The target is an ABM domain-containing protein from Planctomycetota.

Target sequence: MSVLSVFHIEVHPEQEKAFVADVLATFPIAQKQKGLKGAKAYVPVGEKYKYLLITEWESEKDIKNWMENPDHKKVIAKAGKYVKDHCIKRYSPK

Starting minibinder sequence: STKFTEEEKQEIFRESLELARQRPGGFAFTAAMIFMDIMQAKGATPDDMLEVGAEFAKEIAKQ

Predicted structure:
Amino acid sequence: MSVLSVFHIEVHPEQEKAFVADVLATFPIAQKQKGLKGAKAYVPVGEKYKYLLITEWESEKDIKNWMENPDHKKVIAKAGKYVKDHCIKRYSPK
Amino acid sequence: STKFTEEEKQEIFRESLELARQRPGGFAFTAAMIFMDIMQAKGATPDDMLEVGAEFAKEIAKQ
């Protein structure tokens, strides 16, 4: 059953460039992950430094494998530098 | 290296930065998203995206 991962993140304004460098470093790796069906990024209307990253996966196991990817984990380990706040929710079809 | 010449990369960087300046969102993130769209449209592989993307991250830092 497909799973939608919805990731809200707010970054410190002075750290936006560091966040973006990590996005550029991890997005292509995510594109190679087994089970990724799609990825989209959005920004709130009229706001800065907040982002909505949506990925769709063939299964929850595929998300778990992505979270355990060593290159992805290296980026996650650095995220404390730029993350002001974050929330991740997972959704499946009914 | 990648299938993109240095001249092609600089043109992609310039276009990405120029288009990002025209939009209301955070500049650096918008530039990165536009960059990835342009690269994908030009047939970039994930490895091209990683290599050229690292260069673009440095270009964004100069802004």

All structures and binding effects described here are computed, not measured.

The first variant changes binder Pro24 to Ile and Leu50 to Val. Pro24 lies in a loop with no stable target contact, while Leu50, on helix 3, rests against target Ala25, Pro28 and Ile29. Computed binding goes down sharply from the starting design. Ile24 only grazes target Gly46, Val50 retains just target Pro28, and binder Phe29 loses its backbone hydrogen bond to target Glu16. Removing the proline may loosen the loop, but the two effects cannot be separated.

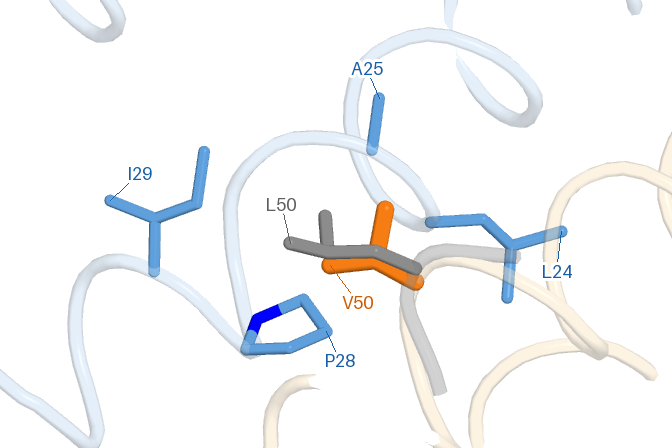
Binder Leu50 to Val, with the old side chain in gray, the new one in orange, and target Leu24, Ala25, Pro28 and Ile29 in blue. Here and below, any dashes link polar atoms that lie close in one sampled model; the text goes by what most predictions agree on, which may be fewer bonds.

The next variant changes binder Met33 to Ile and Leu50 to Ala. Met33, on helix 2, touches target Ala41, and Leu50 covers the patch around target Pro28. The result is a predicted gain, and both substitutions are carried forward. Ile33 still meets target Ala41, and Ala50 keeps only target Pro28. Binder Phe29, Gln40 and Pro46 now reach target Val23, Phe27 and Gln31, respectively, although Phe29 gives up its hydrogen bond and Pro46 leaves target Pro28. Together, the branched isoleucine and small alanine may let the helices settle more favorably.

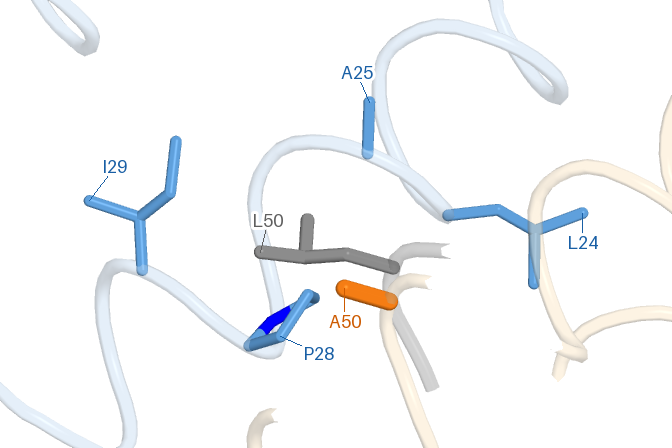
Binder Leu50 to Ala, beside target Leu24, Ala25, Pro28 and Ile29.

Binder Met36 to Arg and Ala61 to Glu are then combined. Met36, on helix 2, lies against target Leu24 and Phe27, and Ala61, on helix 3, brushes target Lys17. Computed binding goes up, making this the best design so far. Arg36 contacts target Phe27 and Ala39 and hydrogen-bonds to the Ala39 backbone, while Glu61 remains marginal. Binder Ala44 gains a backbone hydrogen bond to target Gln31 and binder Phe56 meets target Leu24, though some packing elsewhere is lost. Arginine plausibly suits this site by pairing a nonpolar stem with a hydrogen-bonding tip, but this variant does not isolate it.

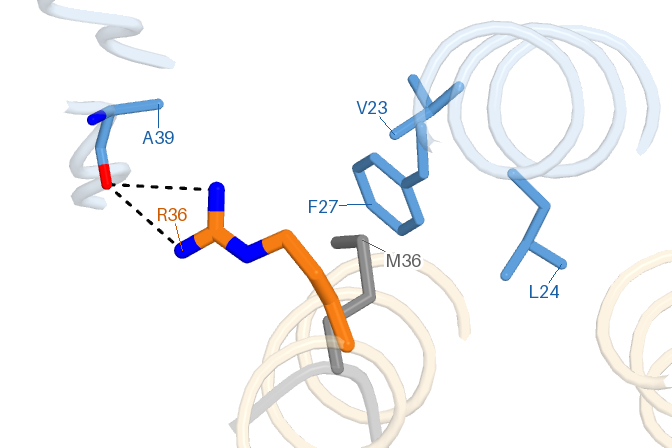
Binder Met36 to Arg, with target Val23, Leu24, Phe27 and Ala39.

Another variant changes binder Arg36 to Gln and Gln63 to Asp. Arg36 engages target Phe27 and Ala39, whereas Gln63, at the chain end, just reaches target Lys17. A predicted loss follows. Gln36 lies against target Leu24 and Phe27, as methionine did, and Asp63 stays peripheral. The hydrogen bonds to target Ala39 and Gln31 disappear. Glutamine may be too short to stand in for arginine, although a cost from Asp63 cannot be excluded.

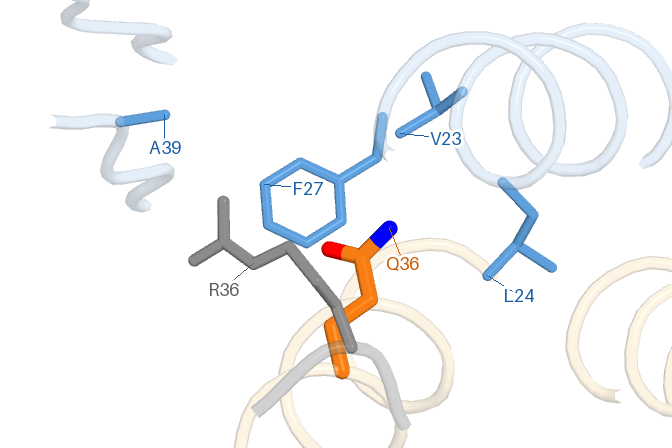
Binder Arg36 to Gln, with target Val23, Leu24, Phe27 and Ala39.

Binder Gly53 to Ser alters a helix 3 position in faint contact with target Leu24. Computed binding is essentially unchanged, and glycine is retained. Ser53 now sits against that leucine, but a small polar side chain probably earns little on a hydrophobic surface.

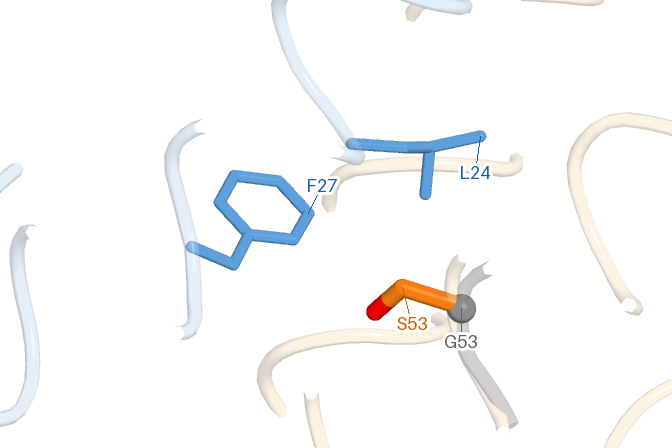
Binder Gly53 to Ser, next to target Leu24 and Phe27.

Binder Ala44 to His falls in the loop between helices 2 and 3, where the alanine backbone hydrogen-bonds to target Gln31. Computed binding goes down. His44 makes no lasting target contact. Binder Pro46 regains target Pro28 and binder Asp47 forms a salt bridge with target Lys32, but these do not compensate. The larger side chain may shift the loop and pull its backbone away from the target.

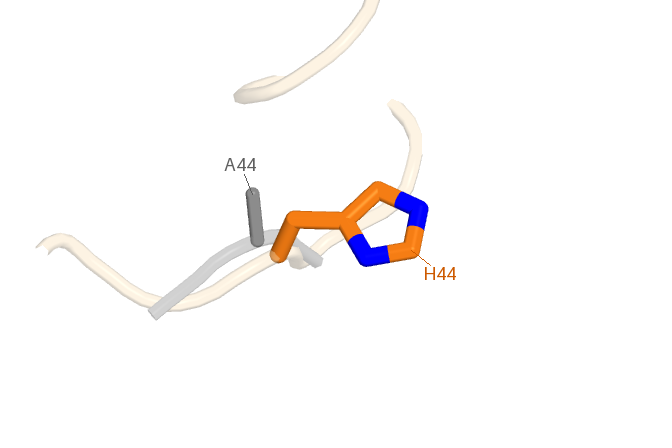
Binder Ala44 to His, with no target residue near enough to be drawn.

The next variant pairs binder Phe29 to Met with Ala50 to Glu. Phe29, on helix 2, sits in a pocket formed by target Phe19, Val23, Ala41, Val43, Tyr51 and Leu53, and Ala50 touches target Pro28. The predicted loss is large. Met29 picks up target Val20 but no longer reaches Ala41, Val43 or Leu53, and Glu50 stays on target Pro28. A flexible chain likely fills the pocket less well than a flat ring, and placing a charge against proline may add to the cost.

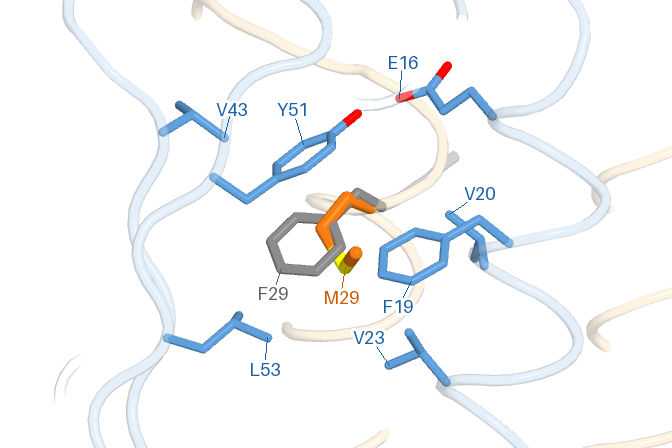
Binder Phe29 to Met, among target Glu16, Phe19, Val20, Val23, Val43, Tyr51 and Leu53.

Binder Ala32 to Gln is tested with Ala44 to Asp. Ala32, on helix 2, faces target Leu24, and Ala44 supplies the backbone bond to target Gln31. Computed binding goes down steeply. The binder cannot be placed reliably on the target, so its new contacts are unknown. Crowding at position 32 and a disturbed loop are both possible causes.

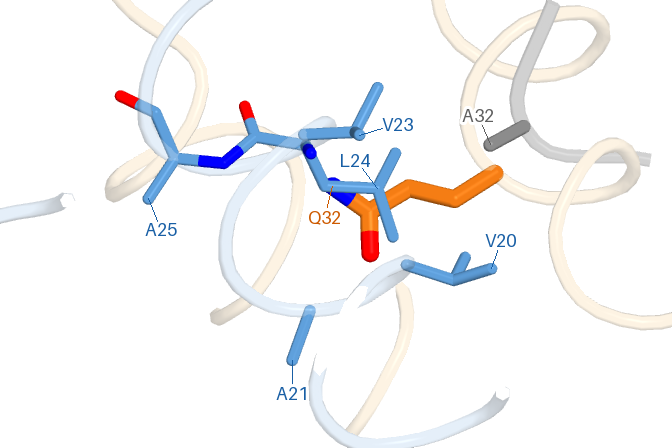
Binder Ala32 to Gln, laid onto the earlier design's pose, with target Val20, Ala21, Val23, Leu24 and Ala25.

A further variant changes binder Ala44 to Gln and Met49 to Arg. Ala44 bonds to target Gln31, while Met49, on helix 3, covers target Phe27 and Pro28. This brings a large predicted loss. The modelled complex is too uncertain to supply contacts. A charge on this nonpolar patch could be costly, as could extra bulk in the loop.

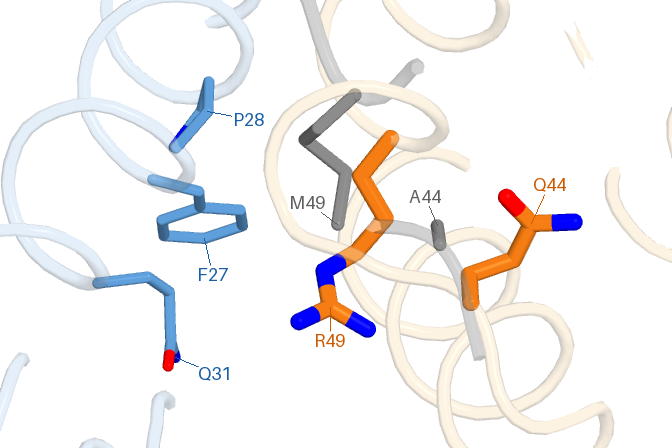
Binder Met49 to Arg and Ala44 to Gln, with target Phe27, Pro28 and Gln31.

Binder Ala28 to Pro changes a residue at the start of helix 2 that touches target Val20. Computed binding goes up, and this variant becomes the best design so far. The new proline contacts target Glu16 as well as Val20. Binder Phe27 now leans on target Lys17, binder Phe29 recovers target Val20, and the backbone of binder Ile60 hydrogen-bonds to target Lys17. Proline is well tolerated in the first turn of a helix, and its rigidity may steady the neighboring Phe29 in its pocket.

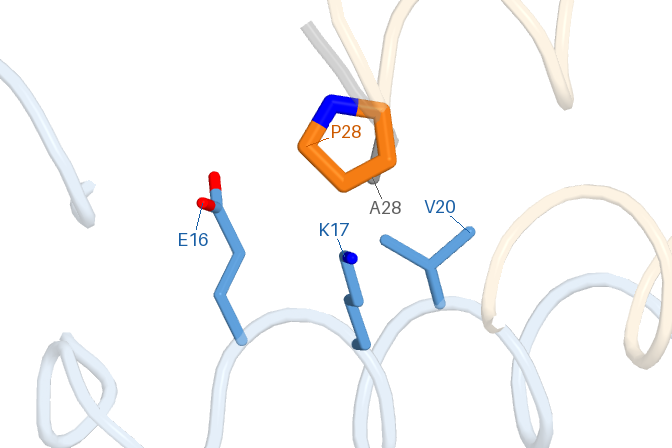
Binder Ala28 to Pro, beside target Glu16, Lys17 and Val20.

Binder Met49 to Thr and Phe56 to Trp both fall on helix 3. Met49 contacts target Phe27 and Pro28, and Phe56 contacts target Leu24. The pair gives a large predicted loss. No dependable bound arrangement emerges, so contacts cannot explain it. Threonine is shorter than methionine and less suited to a helix, while tryptophan may be too bulky for its site.

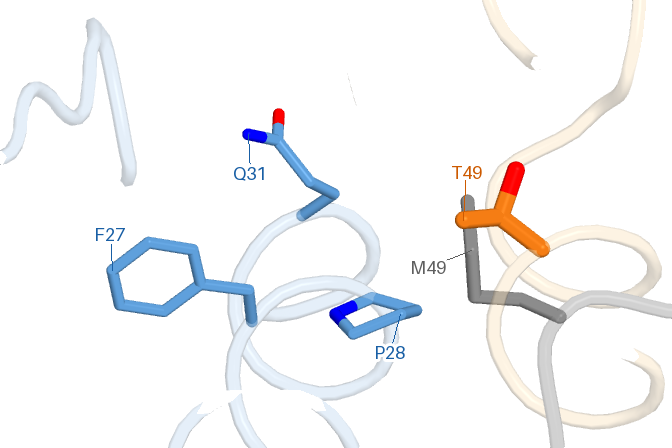
Binder Met49 to Thr, with target Phe27, Pro28 and Gln31.

The next variant changes binder Phe27 to Tyr and Phe29 to Leu. Binder Phe27, in the loop before helix 2, touches target Lys17, and Phe29 fills the hydrophobic pocket. Computed binding goes far down. Tyr27 moves to target Val43, Lys48 and Tyr51 and hydrogen-bonds to the backbone of target Glu47. Leu29 retains only target Val23, Ala41 and Tyr51, and binder Ile60 parts from target Lys17. An underfilled pocket, a displaced loop or both probably outweigh the new contacts.

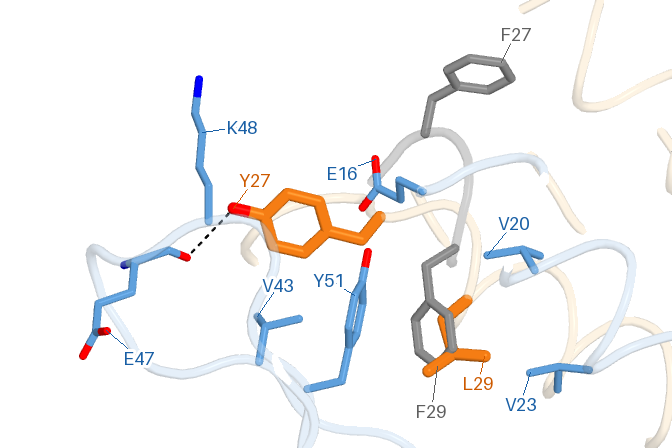
Binder Phe29 to Leu and Phe27 to Tyr, with target Glu16, Val20, Val23, Val43, Glu47, Lys48 and Tyr51.

Binder Ala50 to Leu and Glu61 to Leu replace helix 3 residues that touch target Pro28 and Lys17, respectively. The outcome is a predicted loss. Each leucine keeps the same partner, and binder Pro28 reaches target Lys17, but the bond from binder Ile60 to that lysine is lost. The bulk at position 50 finds no additional partner, and removing the glutamate may forfeit an attraction to the lysine.

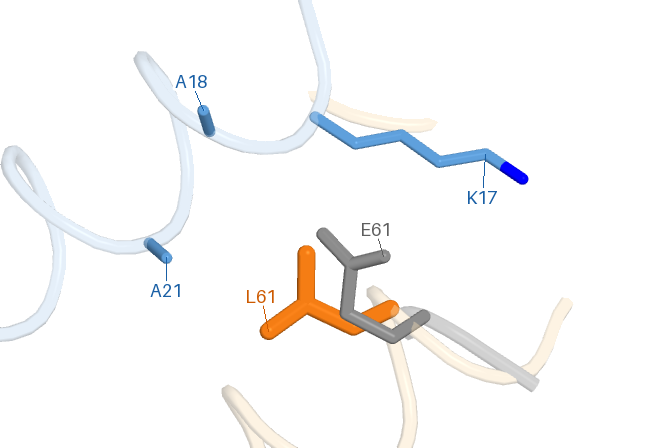
Binder Glu61 to Leu, near target Lys17, Ala18 and Ala21.

Binder Arg36 to Ser is tested alone. In the best design so far, Arg36 rests on target Phe27, although its earlier bond to target Ala39 is no longer seen. Computed binding goes down sharply. Ser36 still touches target Phe27, but the backbone bonds from binder Ala44 to target Gln31 and from binder Ile60 and Gln63 to target Lys17 vanish. A salt bridge between binder Asp47 and target Lys32 does not make up for this. The long arginine appears to help seat the whole binder.

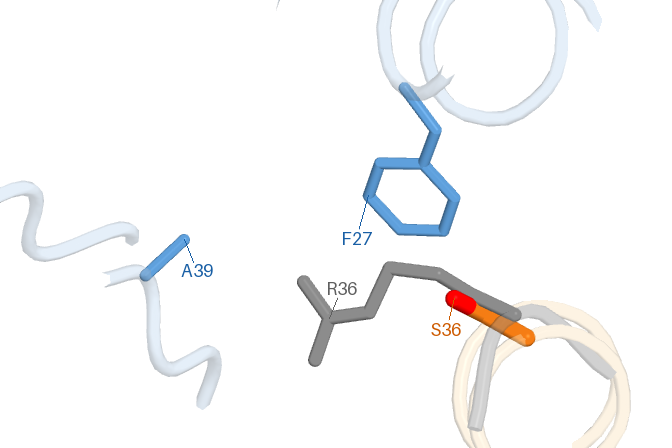
Binder Arg36 to Ser, with target Phe27 and Ala39.

Another variant combines binder Phe29 to Leu with Met49 to Tyr. Phe29 occupies the pocket, and Met49 lies over target Phe27 and Pro28. A large predicted loss results. Leu29 reaches only target Val20, Val23 and Tyr51, while Tyr49 keeps the methionine's partners and adds target Gln31. Binder Phe27 and Ile60 both leave target Lys17. Poor pocket filling is again a likely contributor, though the larger tyrosine may also shift the binder.

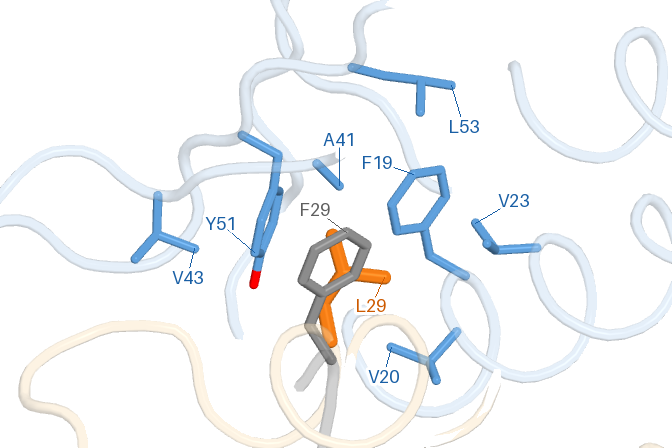
Binder Phe29 to Leu, among target Phe19, Val20, Val23, Ala41, Val43, Tyr51 and Leu53.

Binder Thr45 to Ser is paired with Phe56 to His. Thr45, in the loop before helix 3, skims target Gln31, and Phe56 rests on target Leu24. Computed binding goes down by a wide margin. The binder's placement is too uncertain to assign contacts. Histidine may be too polar for the leucine surface, but the loop substitution could also contribute.

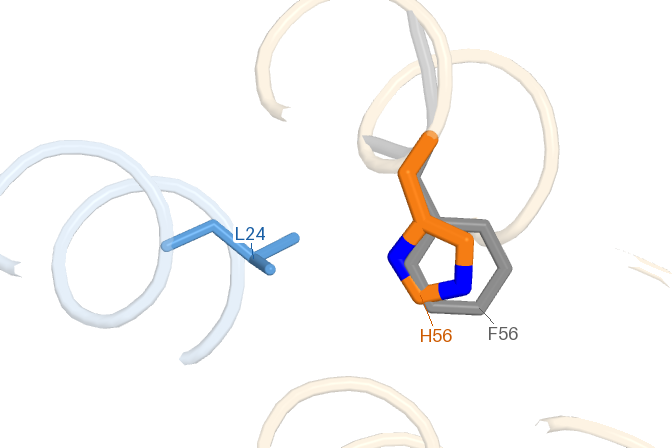
Binder Phe56 to His, laid onto the earlier design's pose, with target Leu24.

The best design overall carries Ala28 to Pro, Met33 to Ile, Met36 to Arg, Leu50 to Ala and Ala61 to Glu. It shows a large predicted gain over the start, and its interface is modelled with confidence.

Final binder sequence: STKFTEEEKQEIFRESLELARQRPGGFPFTAAIIFRDIMQAKGATPDDMAEVGAEFAKEIEKQ

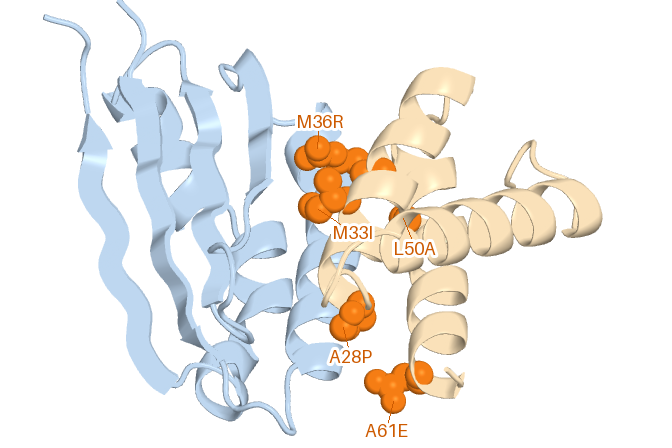
The whole final complex, with the target in pale blue, the binder in pale orange and the side chains that differ from the start as orange spheres.

The predictions favor a binder with phenylalanine at position 29, filling the pocket between the target's helix and strands. Single substitutions support a rigid proline at binder position 28, a long arginine at 36 against target Phe27, and a small alanine at 44, whose backbone bonds to target Gln31. Evidence elsewhere comes from paired substitutions or contacts alone. It favors nonpolar binder residues: Ala32, Phe35 and Phe56 around target Leu24, Ile33 on target Ala41, and Met49 and a small Ala50 over target Pro28. At the edge, target Lys17 is met by binder Phe27, Glu61 and the backbones of Ile60 and Gln63.

The predictions disfavor shortening binder Arg36 or enlarging Ala44. With less certainty about individual causes, they also disfavor aliphatic replacements for Phe29, a larger polar residue at 32, and the replacements tried for Met49 and Phe56. An added contact or salt bridge does not by itself ensure a predicted gain, particularly when pocket packing or backbone hydrogen bonds are given up.